Substitutions in a nanobody against a Roseovarius Lrp/AsnC protein

The target is an Lrp/AsnC ligand binding domain-containing protein from unclassified Roseovarius.

Target sequence: MRPVFINIRCKPGTSYKVAEEIALREIHSELYSTSGPFDLLLKLYVPEGEDIGKFINDQLLDISGIERTETTLTFKAF

Starting nanobody, numbered sequentially along its chain: QVQLVESGGGLVQAEGSLRLSCLVSGDISYYFYMGWYRQAPGKQREFVARIRSSGELDYADSVRGRFTISKDNSKKTLYLQMGSLQPEDTAVYYCRLASFRGYWGQGTQVTVSS

The predicted pose of the binder on its target:
Amino acid sequence: MRPVFINIRCKPGTSYKVAEEIALREIHSELYSTSGPFDLLLKLYVPEGEDIGKFINDQLLDISGIERTETTLTFKAF
Amino acid sequence: QVQLVESGGGLVQAEGSLRLSCLVSGDISYYFYMGWYRQAPGKQREFVARIRSSGELDYADSVRGRFTISKDNSKKTLYLQMGSLQPEDTAVYYCRLASFRGYWGQGTQVTVSS
């Protein structure tokens, strides 16, 4: 099973609350604060047989403070 | 690398008490919460109690008033004081630390006899 990485842009001043909510929902495999155009980098694994896009949206649905996300799928681990 | 080791489980009679400990080793620069979960045979793992990094405490309704979570930062130990134990509290109890990753201990068995 390979990871999916999600960059998350948060409303100003909300990134730590967004991160806490992700942690309380037990969504993340790894979660980092980042520099650049996004505020958080989320690593998670999608269960076998799940629709990837739906699964990710369902996990992040209604988390206040998220402005946008950008998802990167992985194909091969070296 | 962070490791969590639970201890303090065992066999106790109904209405008895136990205190679980979770020793945290490794370097922890930040965390969102530390907590306890439990899993009874044939059931999904369920939340029991947590301490958020803010100090806020959360308890499952089934244990509120009977269990107390606390921590000792100098000993790097999380505690769960369990009182008024009933047979339905029988489970493997797991320590959790939610940091940039979620960490789990190996679990400690608690068995409450009638």

Every structure and binding effect described here comes from prediction rather than measurement.

1. Problem: Determine whether predicted binding rises after F32->L in the binder's CDR1. Solution: No, it falls. In the starting design, F32 rests against the target's helical residues A19, E20 and A23 and its strand residue L31. Leucine is also hydrophobic, but it is smaller and may span helix and strand less well than a flat ring. The variant has no reliable modelled placement, so its contacts are unknown. F32 stays.

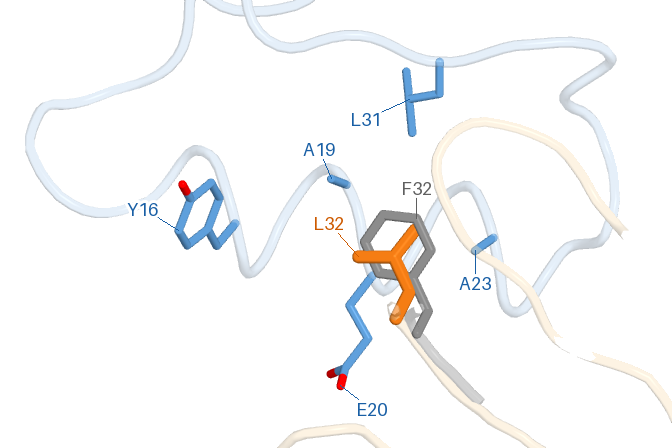
Binder substitution F32->L, with the old side chain in gray, the new one in orange, and target Y16, A19, E20, A23 and L31 in blue. Only one of the repeated predictions is pictured each time, with dashes for its possible hydrogen bonds; a bond that most other predictions lack is treated as absent in the text.

2. Problem: Label the binder's CDR1 substitution Y33->L as a gain, a loss or neutral for predicted binding. Solution: A large loss. Y33 lies against L24 on the target helix, whereas the leucine variant cannot be positioned with confidence. Leucines can pack well together, so the result suggests that this site needs the reach or shape of a ring as well as hydrophobicity. Y33 is retained.

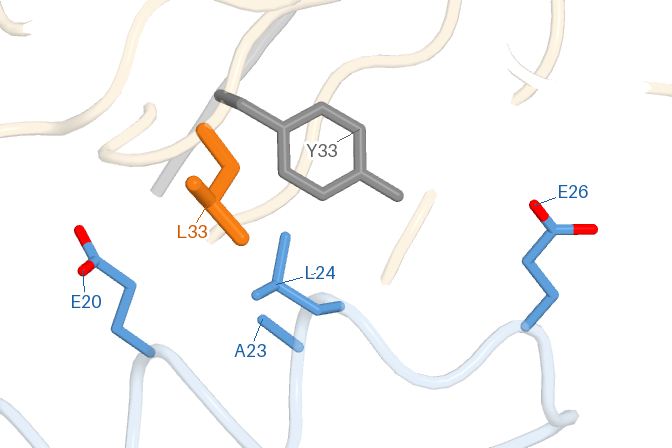
Binder substitution Y33->L beside target E20, A23, L24 and E26.

3. Problem: Does F32->H in the binder's CDR1 do anything to predicted binding? Solution: Yes, it weakens it greatly. The phenylalanine's packing with target A19, E20, A23 and L31 gives way to an uncertain binding arrangement. Histidine keeps a flat ring but is smaller and more polar, which probably suits this largely nonpolar patch poorly. The starting sequence remains the best design so far.

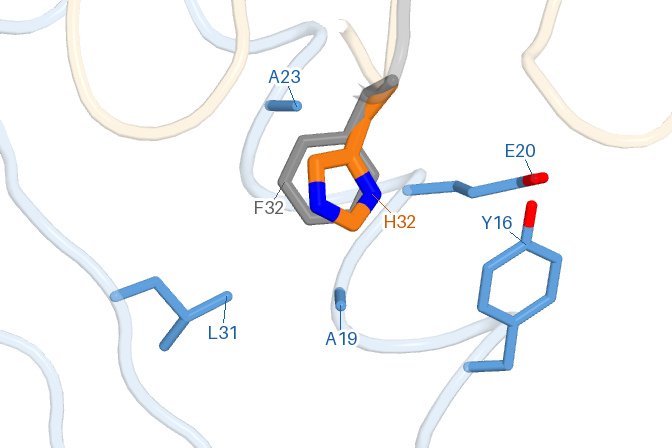
Binder substitution F32->H among target Y16, A19, E20, A23 and L31.

4. Problem: With R52->L in CDR2, is the binder expected to retain less affinity than the best design so far? Solution: Yes, far less. R52 leans on target L24, a contact that might seem to invite a hydrophobic replacement, yet no dependable complex emerges with leucine. Arginine's length or its charge, near target E20, may matter, although its contact with L24 does not settle the cause. R52 stays.

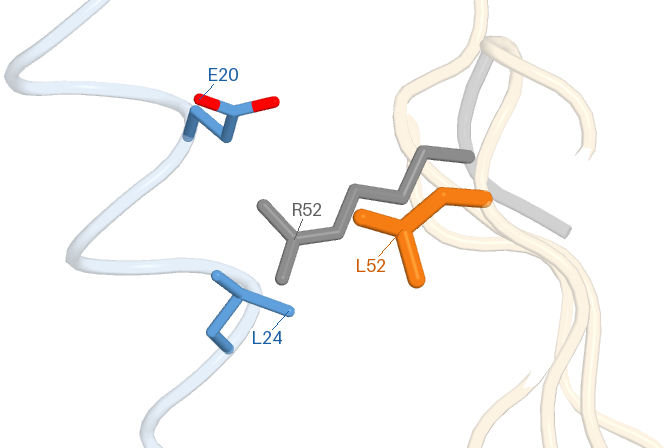
Binder substitution R52->L near target E20 and L24.

5. Problem: Is the binder with Y30->K in CDR1 predicted to bind more tightly than the best design so far? Solution: No, much less tightly. Binder Y30 packs against Y16 of the target helix, and the lysine variant's position on the target is unresolved. A flexible, charged chain is plausibly a poor replacement for the broad surface that one aromatic ring offers another. The substitution is dropped.

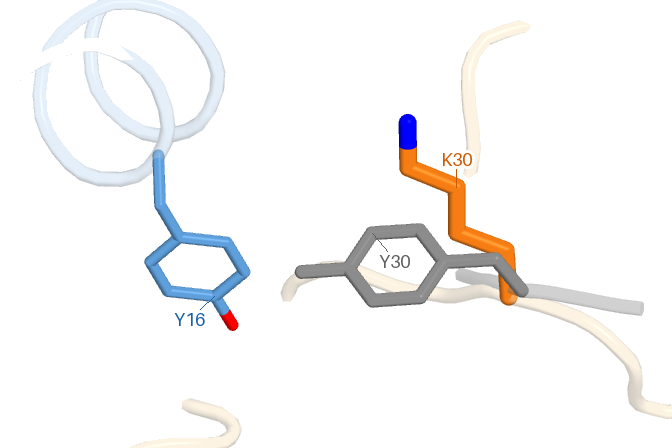
Binder substitution Y30->K next to target Y16.

6. Problem: Assume Y30->L is introduced at the same binder position. Is binding predicted to drop? Solution: Yes, it is predicted to drop. The model is too uncertain to say whether leucine keeps the tyrosine's contact with target Y16. The penalty is smaller than with lysine, consistent with a site that prefers a nonpolar chain to a charged one and the aromatic ring to either. Y30 stays.

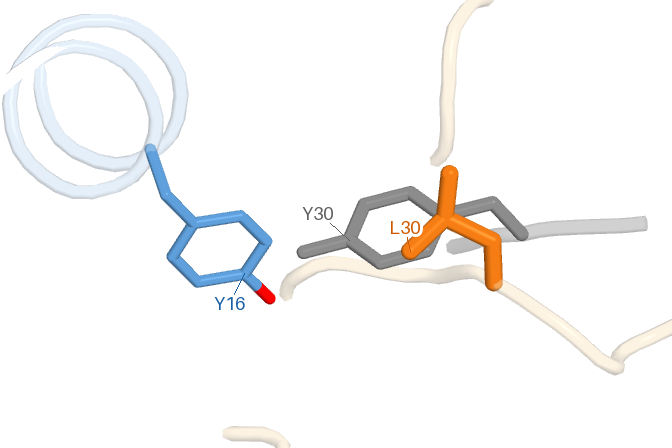
Binder substitution Y30->L next to target Y16.

7. Problem: Determine whether predicted binding rises after F100->N in the binder's CDR3. Solution: Yes, it rises. Like F100, N100 forms a backbone-to-backbone hydrogen bond with L31 on the target strand and packs against target Y32. A backbone hydrogen bond to target H28 disappears, while binder Y33 gains contact with target A23. Backbone pairing does not require a bulky side chain, and the smaller residue may let the binder settle better against the helix. N100 is carried forward.

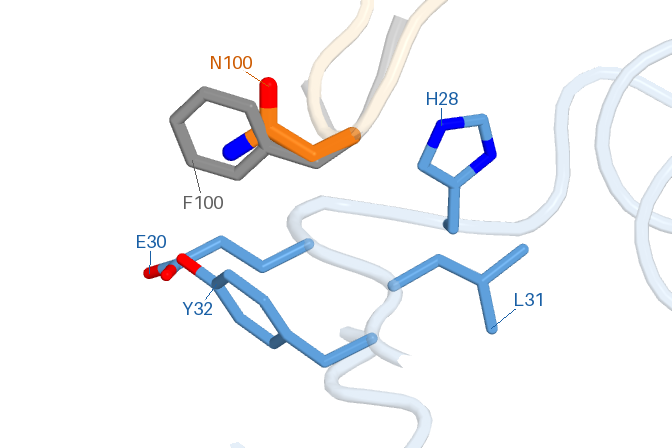
Binder substitution F100->N alongside target H28, E30, L31 and Y32.

8. Problem: Label the binder's CDR1 substitution Y33->F as a gain, a loss or neutral for predicted binding. Solution: Neutral, about level with the best design so far. Phenylalanine covers target A23 and L24 just as tyrosine does. Together with the leucine result in round 2, this suggests that the ring does the work and the hydroxyl adds little in this design. Y33 is kept.

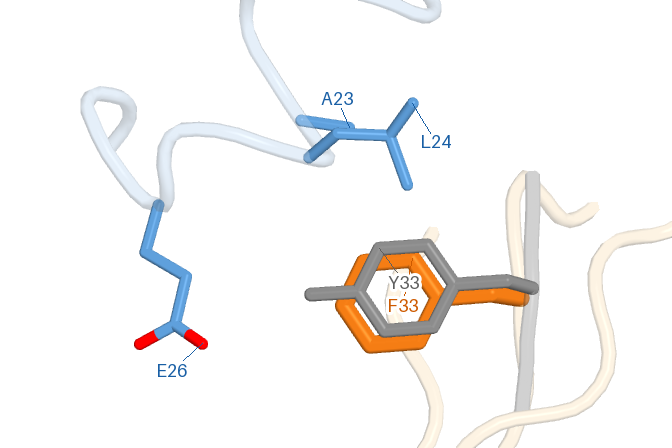
Binder substitution Y33->F beside target A23, L24 and E26.

9. Problem: Now that the binder carries N100, does F32->L in CDR1 do anything to predicted binding? Solution: Yes, it weakens it. L32 still touches target A19 and A23 but loses the ring's contacts with E20 and L31. Binder R52 also trades its packing against target L24 for a salt bridge with E20. The result supports the idea from round 1 that leucine is too small to bridge helix and strand. F32 stays.

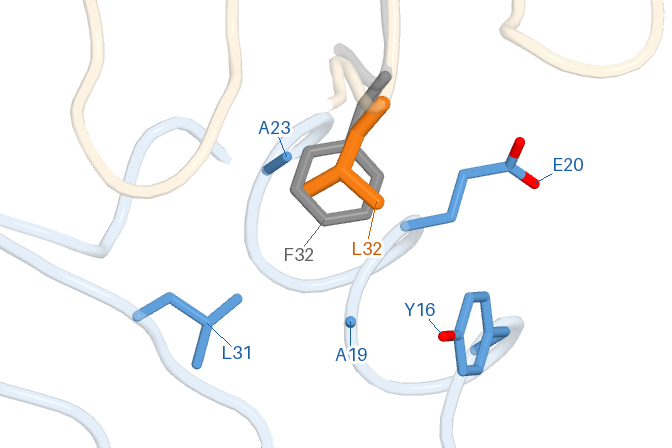
Binder substitution F32->L among target Y16, A19, E20, A23 and L31.

10. Problem: With A98->L in CDR3, is the binder expected to retain less affinity than the best design so far? Solution: Yes, far less. A98 has no persistent contact with the target, and the leucine variant yields no trustworthy placement, so contacts do not explain the loss. A larger side chain might crowd the interface or reshape CDR3, whose next residues hydrogen-bond to the target. A98 is retained.

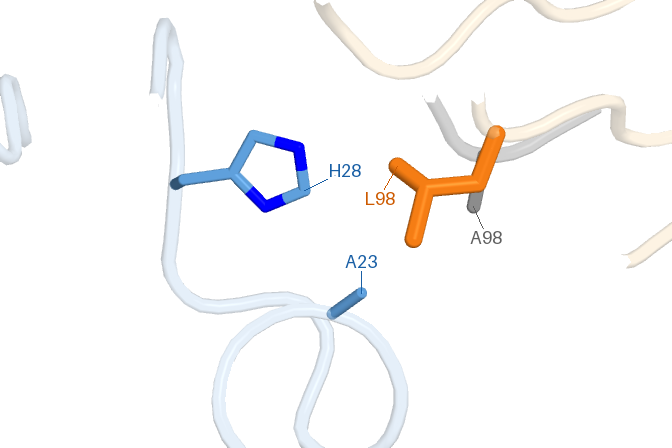
Binder substitution A98->L, overlaid on the earlier design's pose, near target A23 and H28.

11. Problem: Is the binder with R96->K in CDR3 predicted to bind more tightly than the best design so far? Solution: Yes, more tightly. R96 only grazes E26 in the target loop, whereas K96 forms a salt bridge with it. Both side chains are positive, so the benefit probably comes from geometry, with lysine's compact amino group meeting the carboxylate more readily than arginine's broad tip. K96 joins N100 in the best design so far.

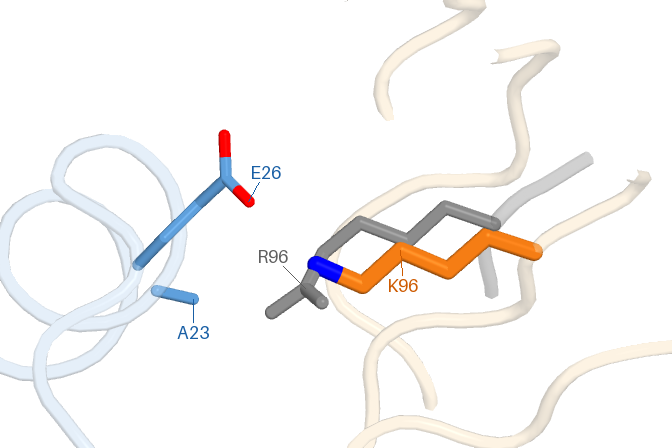
Binder substitution R96->K near target A23 and E26.

12. Problem: Assume F32->E is introduced in the binder's CDR1. Is binding predicted to drop? Solution: Yes, and sharply. F32 covers target A19, E20, A23 and L31, but how the glutamate variant would sit is unclear. In the same place, its negative charge would face nonpolar groups and the like-charged E20, both likely to be costly. As with leucine and histidine, the substitution is discarded.

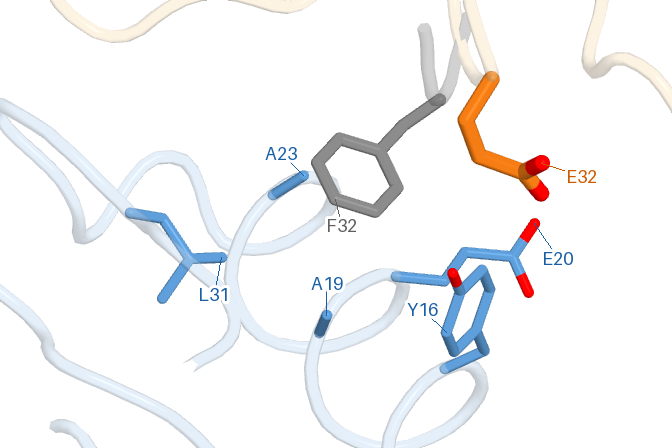
Binder substitution F32->E, overlaid on the earlier design's pose, with target Y16, A19, E20, A23 and L31.

13. Problem: Determine whether predicted binding rises after G102->Y in the binder's CDR3. Solution: Yes, it rises. Glycine makes no lasting target contact. Y102 hydrogen-bonds to the backbone of target I22, A23, E26 and I27, also hydrogen-bonds to H28, and packs against A23, E26 and H28. Tyrosine seems well suited to this junction of helix and loop, offering a ring for packing and a hydroxyl for exposed backbone groups. That apparently outweighs the packing lost between binder Y37 and target E26, and between binder N100 and target Y32. Y102 is carried forward.

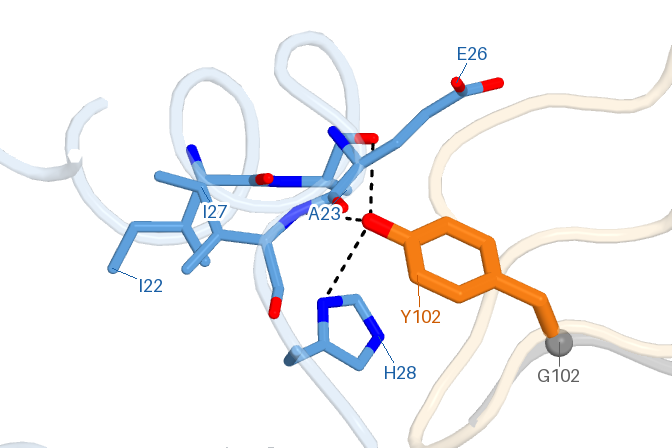
Binder substitution G102->Y with target I22, A23, E26, I27 and H28.

14. Problem: Label the binder's CDR1 substitution Y33->A as a gain, a loss or neutral for predicted binding. Solution: A large loss. In the best design so far, Y33 packs against target A23 and L24 and hydrogen-bonds to the A23 backbone. Alanine merely brushes L24. Binder Y37 regains its packing with target E26, but binder Y102 loses its hydrogen bond to the target's I22 backbone. The ring at position 33 therefore appears to cover the helix and perhaps to help seat Y102. Y33 stays.

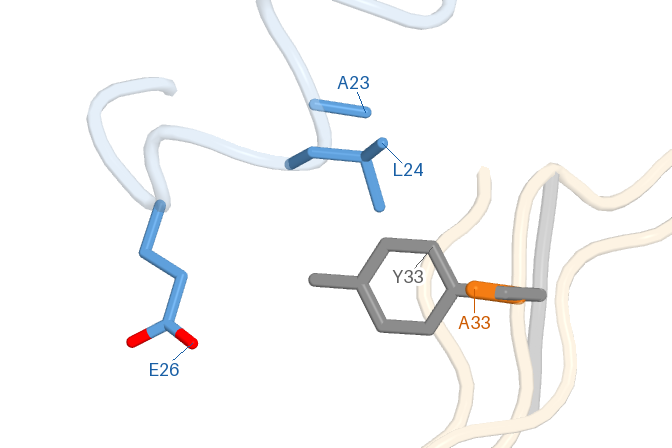
Binder substitution Y33->A beside target A23, L24 and E26.

15. Problem: Does R52->W in the binder's CDR2 do anything to predicted binding? Solution: Yes, it weakens it. Tryptophan keeps arginine's contact with target L24 and adds packing against E20, but the binder's framework residue Y37 loses its hydrogen bond to target E26. The bulky ring may shift the interface. Like leucine in round 4, it also removes a positive charge near E20, a possible shared cause. R52 is retained.

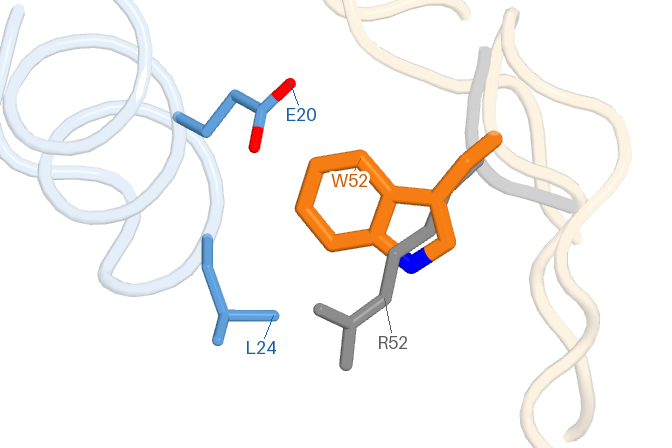
Binder substitution R52->W near target E20 and L24.

16. Problem: With Y102->V in CDR3, is the binder expected to retain less affinity than the best design so far? Solution: Yes, it is expected to retain less. Valine keeps only the packing against target H28, giving up tyrosine's hydrogen bonds and its packing with A23 and E26. Binder Y37 again packs against target E26, and binder N100 gains packing and a hydrogen bond with target Y32. These apparently cannot compensate for a short side chain with no hydroxyl. Y102 stays.

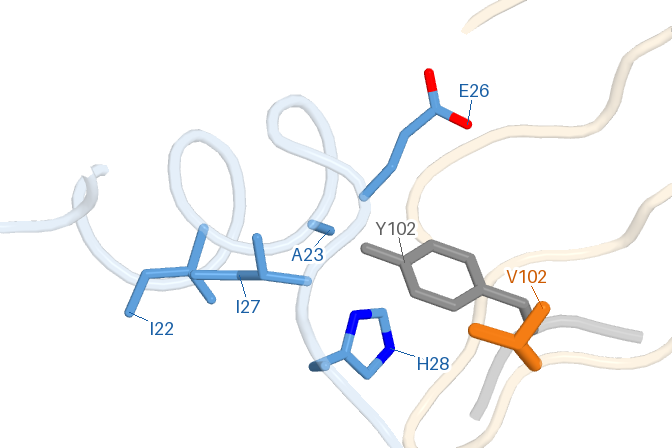
Binder substitution Y102->V with target I22, A23, E26, I27 and H28.

The best design overall combines F100->N, R96->K and G102->Y. It is predicted to bind far better than the starting nanobody, and its interface is modelled with confidence.

Final sequence: QVQLVESGGGLVQAEGSLRLSCLVSGDISYYFYMGWYRQAPGKQREFVARIRSSGELDYADSVRGRFTISKDNSKKTLYLQMGSLQPEDTAVYYCKLASNRYYWGQGTQVTVSS

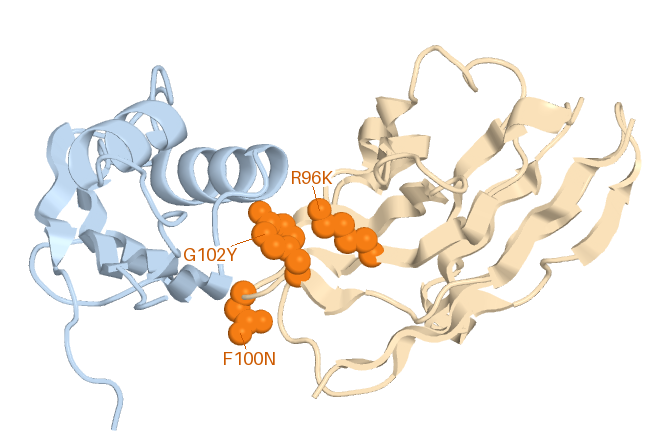
The whole final complex, with the target in pale blue, the binder in pale orange and the side chains that differ from the start as orange spheres.

Along the target helix, the predictions favor aromatic binder residues: Y30 against target Y16, F32 spanning target A19, E20, A23 and the strand's L31, and Y33 over target A23 and L24. Phenylalanine does about as well at position 33, though it is tested only before K96 and Y102 are present. Binder R50 and R52 also meet target L24, with arginine preferred to leucine or tryptophan at 52.

At the target loop, the predictions favor binder K96 for a salt bridge to target E26, which binder Y37 also hydrogen-bonds, and binder Y102 for packing and backbone hydrogen bonds where the helix ends. Along the strand, asparagine is preferred to phenylalanine at binder position 100, where the backbone pairs with target L31. Binder S99 contacts target H28, and binder R101 forms a salt bridge with target E30, but like Y37 and R50 these positions are never varied.

In the binder, the predictions argue against replacing the CDR1 rings with aliphatic or charged side chains, putting histidine at 32, swapping R52 for a hydrophobic residue, enlarging A98 to leucine or shortening Y102 to valine.